Student: The target is UPF0248 protein KIH09_14650, from a Candidatus Jordarchaeia archaeon: MKNKCDRCGSTLDVQEVVEKGRSAFLCDSCRMGKRITIRDLLNEVKWDKRHNPESYSIIFIHRTDEGDTKEIPYSSITEIGSGYFTYSYMGDEATIPFHRVLLIINRKTGDILIDRRVRKKSKKEH
The starting minibinder is: PRVTAEKDGVTLTVDMELDENVEYEVNAFVDKNGNLWITVEDEDDNFAEFEYDPKTRTLTVDMSEAMKKLIFSVTIQQ

Co-folded model of the target and the binder:
């Protein structure tokens, strides 16, 4: 079972951190206090040789209504803008604001770069 | 701050009173259908989004509960 970062949901480079008697699991970026942006992660998949873009999927809210999400392969992305991405997949083309992204996952390994479903739930419980 | 999205003489402007103690990312863009967008996000994934469709003259606004305490002033020129 892979440990997930308690802040961003990533499964990569996660280490347990103990501070003031409290324990958390954090990825490298969160341990350094870096803000994790969707734009940076999408560019990381594109340019970092550690990643095979063909293995990644993006899950995002398709509508703002309850329960509607969509999954596309990373390879279907046609543009990464400053606050949005565009894709073309199976005859569907759309522009998606970054805030609608919920999950970026490697479907071949199960590795997760970000999982906003868990982070958003934790914030609401406080 | 004031942010504007523009296409073909149509403008969507949002003037926002943000919390000075919070870091935000603000973006303006035009989608493939010609709709104008302004989006705001904080570090906790709270968001506000403004979408204007110039063909139907419809403004759609959606935001997290935490963003509803902020003041947004929207101006459309068409």
């Amino acid at each position: 079972m892979k440990n997930k970062c308690d802040r961003c949901g990533s499964t990569l480079d996660v280490q347990e951190v103990v501070e003031k008697g409290r324990s958390a699991f954090l990825c490298d970026s969160c341990r350094m206090g870096k803000r994790i942006t969707i734009r940076d992660l999408l560019n990381e998949v594109k340019w970092d040789k550690r990643h095979n873009p063909e293995s990644y999927s993006i899950i995002f809210i398709h509508r703002t209504d309850e329960g509607d999400t969509k999954e596309i392969p990373y390879s279907s992305i046609t543009e990464i803008g400053s606050g949005y991405f565009t894709y073309s997949y199976m005859g569907d083309e759309a522009t998606i604001p970054f805030h609608r992204v919920l999950l970026i996952i490697n479907r071949k390994t199960g590795d997760i770069l970000i999982d906003r479903r868990v982070r958003k739930k934790s914030k609401k419980e406080h | 701050p004031r942010v504007t999205a523009e296409k073909d003489g149509v403008t969507l402007t949002v003037d926002m009173e943000l919390d000075e103690n919070v870091e935000y990312e603000v973006n303006a863009f035009v989608d493939k259908n010609g709709n104008l967008w302004i989006t705001v996000e904080d570090e906790d994934d709270n968001f506000a989004e403004f979408e204007y469709d110039p063909k139907t003259r419809t403004l759609t606004v959606d935001m997290s509960e935490a963003m509803k305490k902020l003041i947004f002033s929207v101006t459309i020129q068409q």

Tutor: All structures and binding effects here are computed predictions, not measurements.

Student: In the binder, Glu25 forms salt bridges with target Arg35 and Arg39, Glu41 holds target His99 and Arg116, Glu43 touches target Arg35, and Asp45 pairs with target Arg116 and Arg119. What does Glu25→Asp/Glu41→Asp/Glu43→Gln/Asp45→Thr do to binding?

Tutor: It greatly impairs predicted binding, so the starting design remains the reference. No reliable binding arrangement emerges. Shortening two acids and removing two others probably weakens the pairing with those arginines.

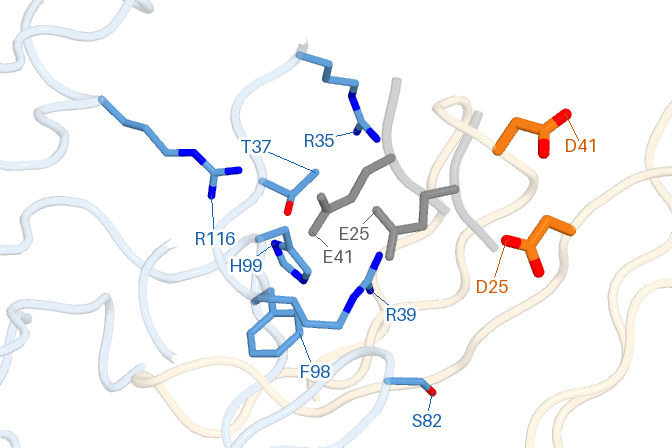
Glu41→Asp and Glu25→Asp overlaid on the reference pose, with old side chains gray, new ones orange, and target residues including Arg35, Arg39 and His99 blue. Only one of the repeated predictions is pictured each time, with dashes for its possible hydrogen bonds; some don't hold up in repeat predictions, and the text doesn't count them.

Student: Binder Asn27 hydrogen-bonds to target Ser82, Thr39 rests against target Pro97 and His99, and Asp44, unlike Asp45, has no steady partner. How does Asn27→Ala/Thr39→Val/Asp44→Glu/Asp45→Tyr fare against the reference?

Tutor: It is predicted to fare far worse and cannot be placed with confidence. Losing the Asn27 hydrogen bond and the Asp45 charge may both matter.

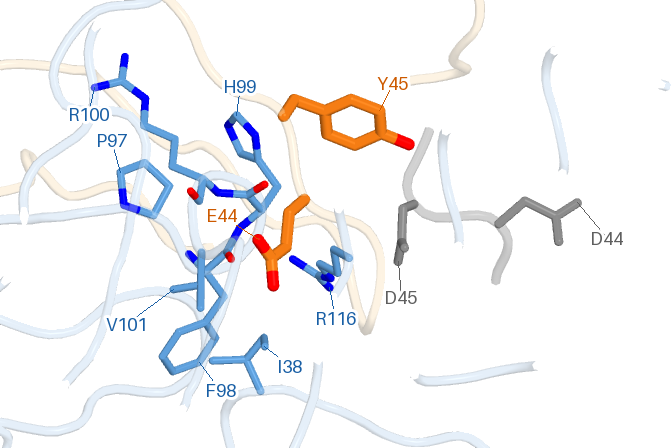
Asp45→Tyr and Asp44→Glu overlaid on the reference pose, with target His99, Arg100 and Arg116.

Student: Binder Phe29 lies against target Tyr84, Thr95 and Pro97, and Phe47 against target His99. Is Asn27→Thr/Phe29→Met/Asp45→Leu/Phe47→Asn a stronger binder than the reference?

Tutor: No, it is modelled as much weaker, with an uncertain placement. Removing two aromatic rings and an acid plausibly costs both packing and charge pairing.

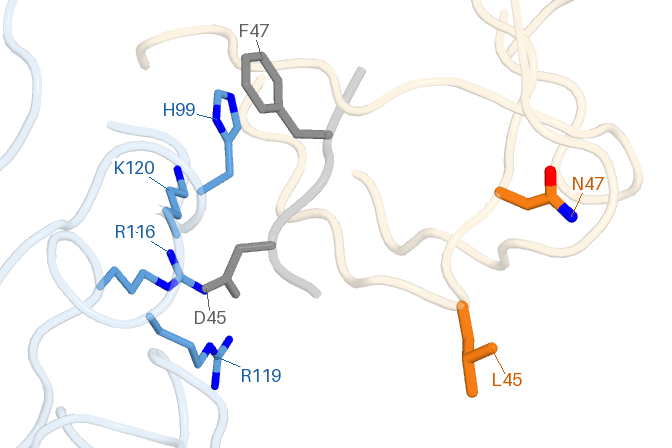
Asp45→Leu and Phe47→Asn overlaid on the reference pose, with target His99, Arg116 and Arg119.

Student: Binder Glu49 hydrogen-bonds to target His99 and pairs with target Arg100. Explain what Glu25→Lys/Phe29→Met/Asp45→Ser/Glu49→Arg does to binding.

Tutor: It severely impairs computed binding, leaving no dependable complex. Two acids that faced target arginines become positive, so attraction probably turns into repulsion.

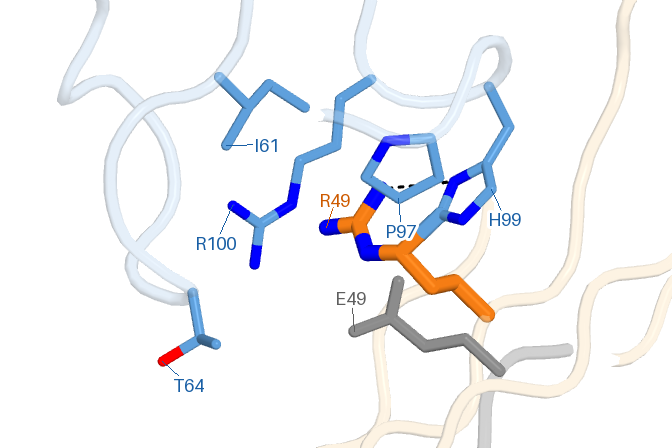
Glu49→Arg with target Pro97, His99 and Arg100.

Student: Binder Asp31 touches target Thr95. How does Glu25→Gln/Asn27→Tyr/Asp31→His/Phe47→Gln compare with the reference?

Tutor: It fares far worse in the prediction, and its position is unresolved. Glutamine cannot keep the Glu25 salt bridges, and tyrosine may be too bulky beside target Ser82 and Gly83.

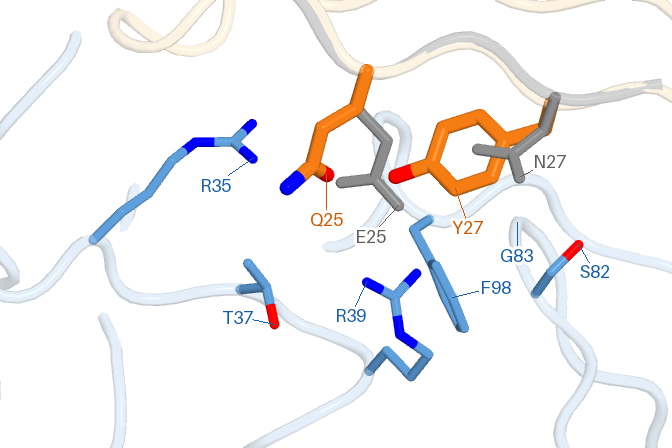
Asn27→Tyr and Glu25→Gln overlaid on the reference pose, with target Arg35, Arg39, Ser82 and Gly83.

Student: Binder Lys32, in a loop, leans on target Thr86. Does Glu25→Ile/Lys32→Glu/Glu43→Tyr/Glu49→Asn bind more strongly?

Tutor: No, it is expected to be far weaker, with no trustworthy docking. The missing salt bridges from binder positions 25 and 49 are a plausible cause.

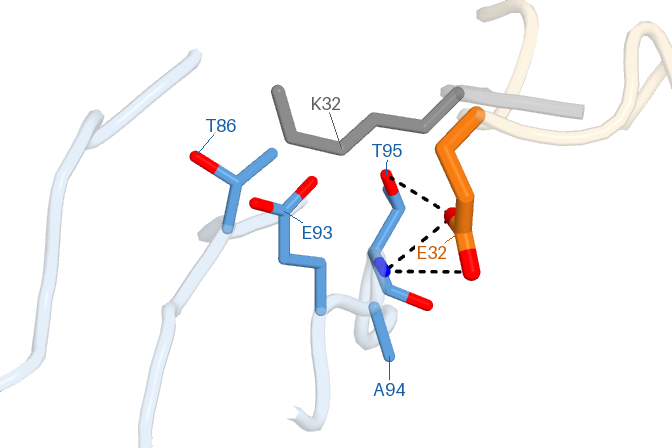
Lys32→Glu with target Thr86, Glu93, Ala94 and Thr95.

Student: Binder Asp62 only grazes target Thr64. What is the effect of Phe29→Met/Phe47→Glu/Glu49→Tyr/Asp62→Asn?

Tutor: It sharply impairs predicted binding. Without a settled structure, I can only infer that the packing around target Pro97 and His99 suffers, along with the pairing to target Arg100.

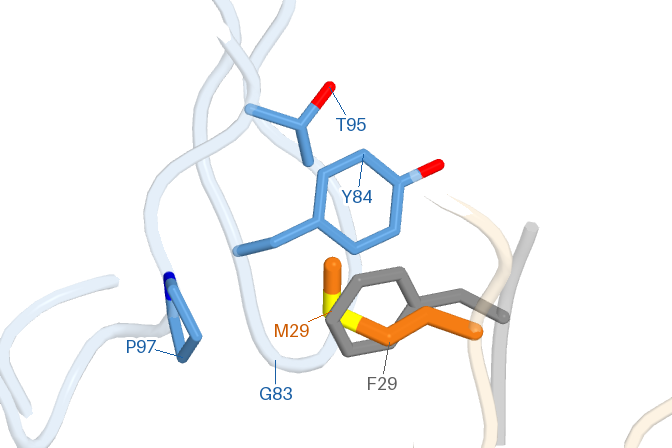
Phe29→Met with target Tyr84, Thr95 and Pro97.

Student: Binder Thr39 and Glu41 meet target His99 from the same strand. How does Glu25→Asn/Lys32→His/Thr39→Ile/Glu41→Tyr fare?

Tutor: It is computed to fare far worse, and the binder shifts. Asn25 has no lasting partner, His32 only brushes the target, and Ile39 keeps just target Pro97. Tyr41 still touches target His99 but lacks the old hydrogen bond and salt bridge. Losing these polar anchors may let the binder slide.

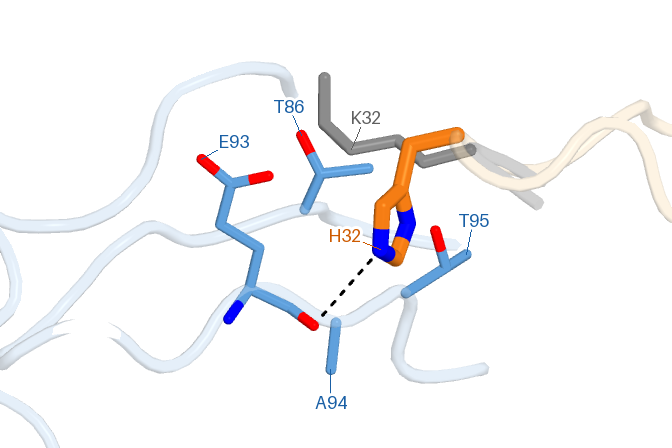
Lys32→His with target Thr86, Glu93, Ala94 and Thr95.

Student: Binder Lys32 and Glu43 touch target Thr86 and Arg35 respectively, while binder Thr60 and Met63 make no steady contact. Is Lys32→Leu/Glu43→Gln/Thr60→Ser/Met63→Tyr a stronger binder?

Tutor: Yes, it is predicted to be stronger, and all four substitutions enter the new reference. Leu32 nestles against target Thr86, Glu93 and Ala94, with a backbone hydrogen bond to target Thr95. Gln43 still touches target Arg35, while Ser60 and Tyr63 have no steady partners. Elsewhere, binder Asp44 gains hydrogen bonds to target Arg119 and Lys123, and binder Asn46 to that same lysine. Better seating of both loops may explain the gain, though no substitution is isolated.

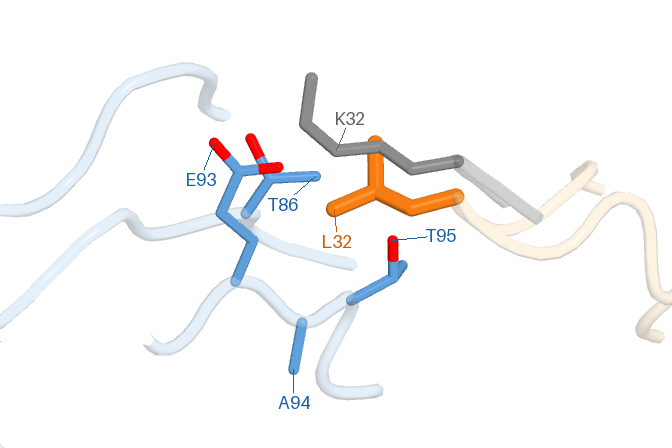
Lys32→Leu with target Thr86, Glu93, Ala94 and Thr95.

Student: Binder Asp62 skims target Thr64, while binder Val10, Ser64 and Phe72 lack stable contacts. What does Val10→Ile/Asp62→Glu/Ser64→Thr/Phe72→Tyr do to binding?

Tutor: It enhances modelled binding, and this variant becomes the reference. Glu62 hydrogen-bonds to target Thr64, probably thanks to its longer reach, despite lying near the like-charged target Glu125. The binder's own Thr64 settles against target Lys123, which now forms a salt bridge with binder Asp44. Some contacts of binder Asp44 and Asp45 are lost, and Ile10 and Tyr72 stay out of the interface, so the gain likely arises around positions 62 and 64.

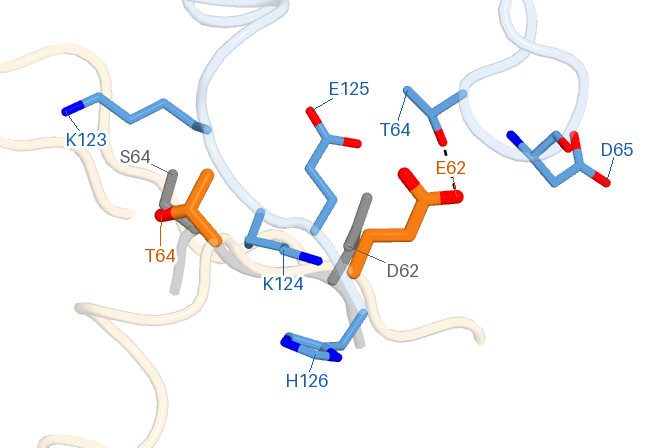
Asp62→Glu and Ser64→Thr with target Thr64, Lys123 and Glu125.

Student: Binder Tyr63 now shares a backbone hydrogen bond with target His126, Asp44 holds target Lys123, and Phe47 touches target His99 and Glu125. How does Asn27→Ser/Asp44→Trp/Phe47→Asn/Tyr63→Arg fare against this reference?

Tutor: It is predicted to fare worse and is not kept. Ser27 and Trp44 hardly reach the target, and Arg63 loses target His126. Asn47 hydrogen-bonds to target His99 and binder Glu41 regains its salt bridge to target Arg116, but apparently these do not compensate.

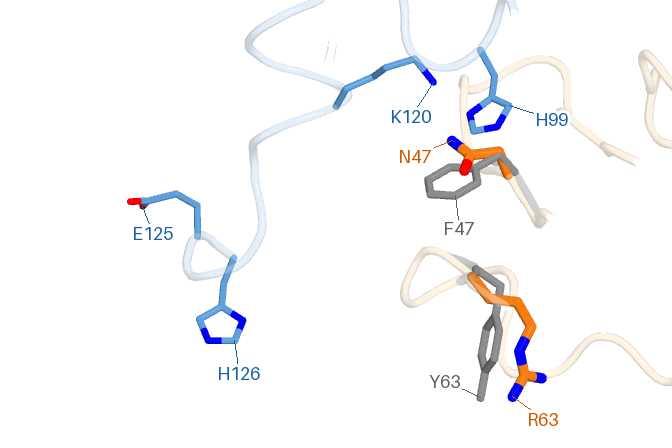
Phe47→Asn and Tyr63→Arg with target His99, Glu125 and His126.

Student: Binder Asn46 and Thr64 both touch target Lys123, Glu41 touches target His99, and Glu62 bonds to target Thr64. Is Glu41→Lys/Asn46→Trp/Glu62→Lys/Thr64→Val stronger than the reference?

Tutor: No, its computed binding is much weaker. Lys41 sits near target Arg116, and Lys62 near target Arg63 and Arg100, suggesting repulsion. Binder positions 44, 46 and 64 also let go of target Lys123.

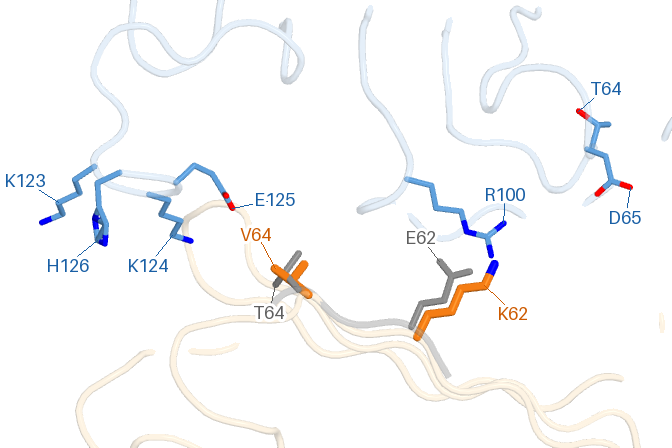
Glu62→Lys and Thr64→Val with target Thr64, Arg100 and Lys123.

Student: Binder Gln43 touches target Arg35, while Asp45 pairs with target Arg119 and lies against target Lys120 and Lys123. Explain the effect of Gln43→Tyr/Asp45→Glu/Glu62→Asn/Tyr63→Leu.

Tutor: It greatly impairs expected binding, and no clear arrangement appears. Position 45 keeps its charge, so length may matter there, but the other three substitutions could equally be responsible.

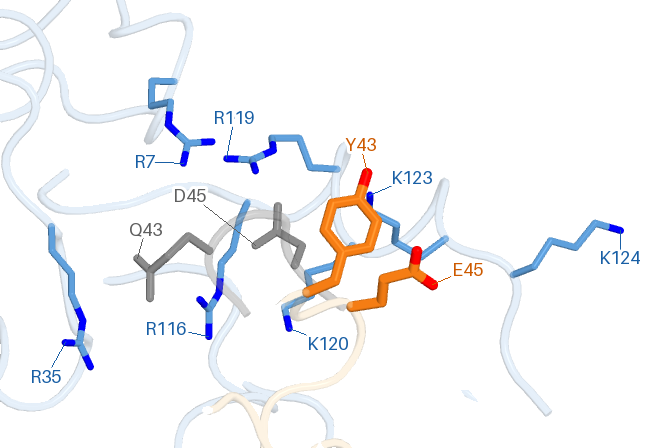
Asp45→Glu and Gln43→Tyr overlaid on the reference pose, with target Arg35, Arg119 and Lys123.

Student: Binder Glu25, Asp45 and Glu49 all pair with target arginines, and Glu41 adjoins target His99. How does Glu25→Trp/Glu41→Leu/Asp45→Gln/Glu49→Lys fare?

Tutor: Far worse, according to the prediction, with no convincing fit. Removing four acids and adding a lysine probably spoils the match to this positive surface.

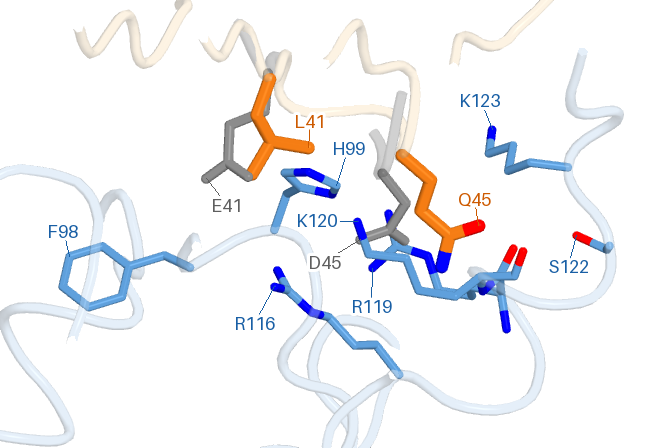
Asp45→Gln and Glu41→Leu overlaid on the reference pose, with target His99, Arg116 and Arg119.

Student: Binder Tyr24 grazes target Arg35, Asp31 touches target Thr95, and Asp44 and Asp45 pair with target Lys123 and Arg119. Is Tyr24→Gln/Asp31→Ser/Asp44→Tyr/Asp45→Phe a stronger binder?

Tutor: No, it is modelled as far weaker, and its placement is unreliable. Aromatic rings cannot replace the loop's salt bridges and may also crowd it.

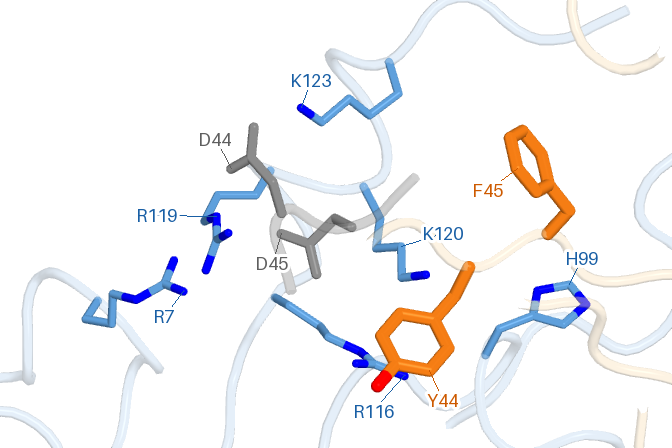
Asp44→Tyr and Asp45→Phe overlaid on the reference pose, with target Arg119, Lys120 and Lys123.

Student: Binder Glu41, Phe47 and Glu49 surround target His99, while Glu25 holds target Arg35 and Arg39. What does Glu25→Lys/Glu41→Ala/Phe47→Ile/Glu49→His do to binding?

Tutor: It severely impairs predicted binding, and the binder moves. Lys25 hydrogen-bonds to the backbone of target Ser82, Ala41 loses contact, and Ile47 and His49 still touch target His99. Binder Trp37 gains packing, but that seems a poor exchange for the salt bridges at positions 25 and 49.

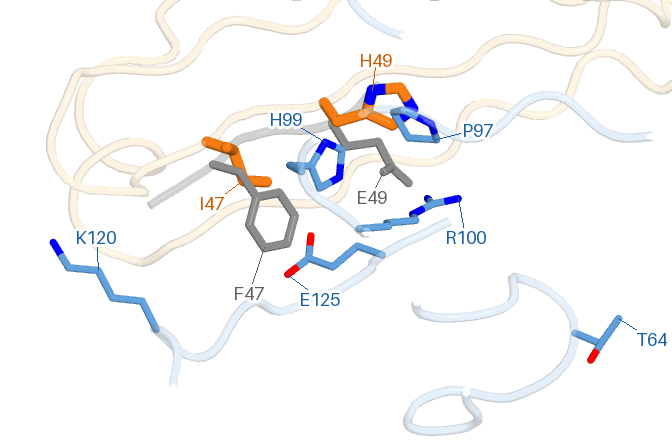
Glu49→His and Phe47→Ile with target Pro97, His99 and Arg100.

Student: Which design is best overall?

Tutor: The one combining Lys32→Leu/Glu43→Gln/Thr60→Ser/Met63→Tyr with Val10→Ile/Asp62→Glu/Ser64→Thr/Phe72→Tyr. It has a confidently modelled interface and is predicted to bind far better than the start: PRVTAEKDGITLTVDMELDENVEYEVNAFVDLNGNLWITVEDQDDNFAEFEYDPKTRTLSVEYTEAMKKLIYSVTIQQ

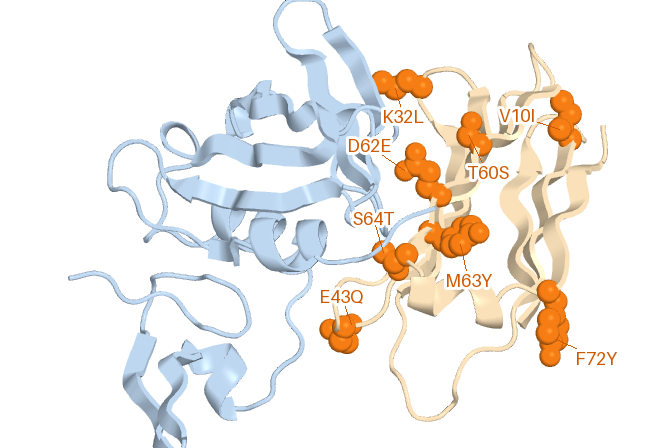
The final complex, with the target pale blue, the binder pale orange, and side chains that differ from the start as orange spheres.

Student: What does this target want from a binder?

Tutor: The predictions favor an acidic sheet and loop with a few well-placed hydrophobic side chains, though substitutions always come in groups, so each position's role is inferred. Binder Glu25 pairs with target Arg35 and Arg39, Glu49 with target Arg100, Asp45 with target Arg119, and Asp44 with target Lys123. The binder's aromatic Phe29 and Trp37 cover target Pro97, its Thr39, Glu41, Phe47 and Glu49 enclose target His99, and its Asn27 hydrogen-bonds to target Ser82.

At the edges, they favor leucine at binder position 32, glutamate at 62 to reach target Thr64, and binder Tyr63, Thr64 and Glu65 along the target's C-terminal tail. Neutral glutamine is tolerated at 43. They disfavor positive charges at binder positions 25, 41, 49 and 62, bulky rings at 44 to 46, and replacing either interface phenylalanine. Every variant that alters binder Glu25, Glu41, Asp45 or Glu49 is predicted to bind far worse, even when the replacement is another acid.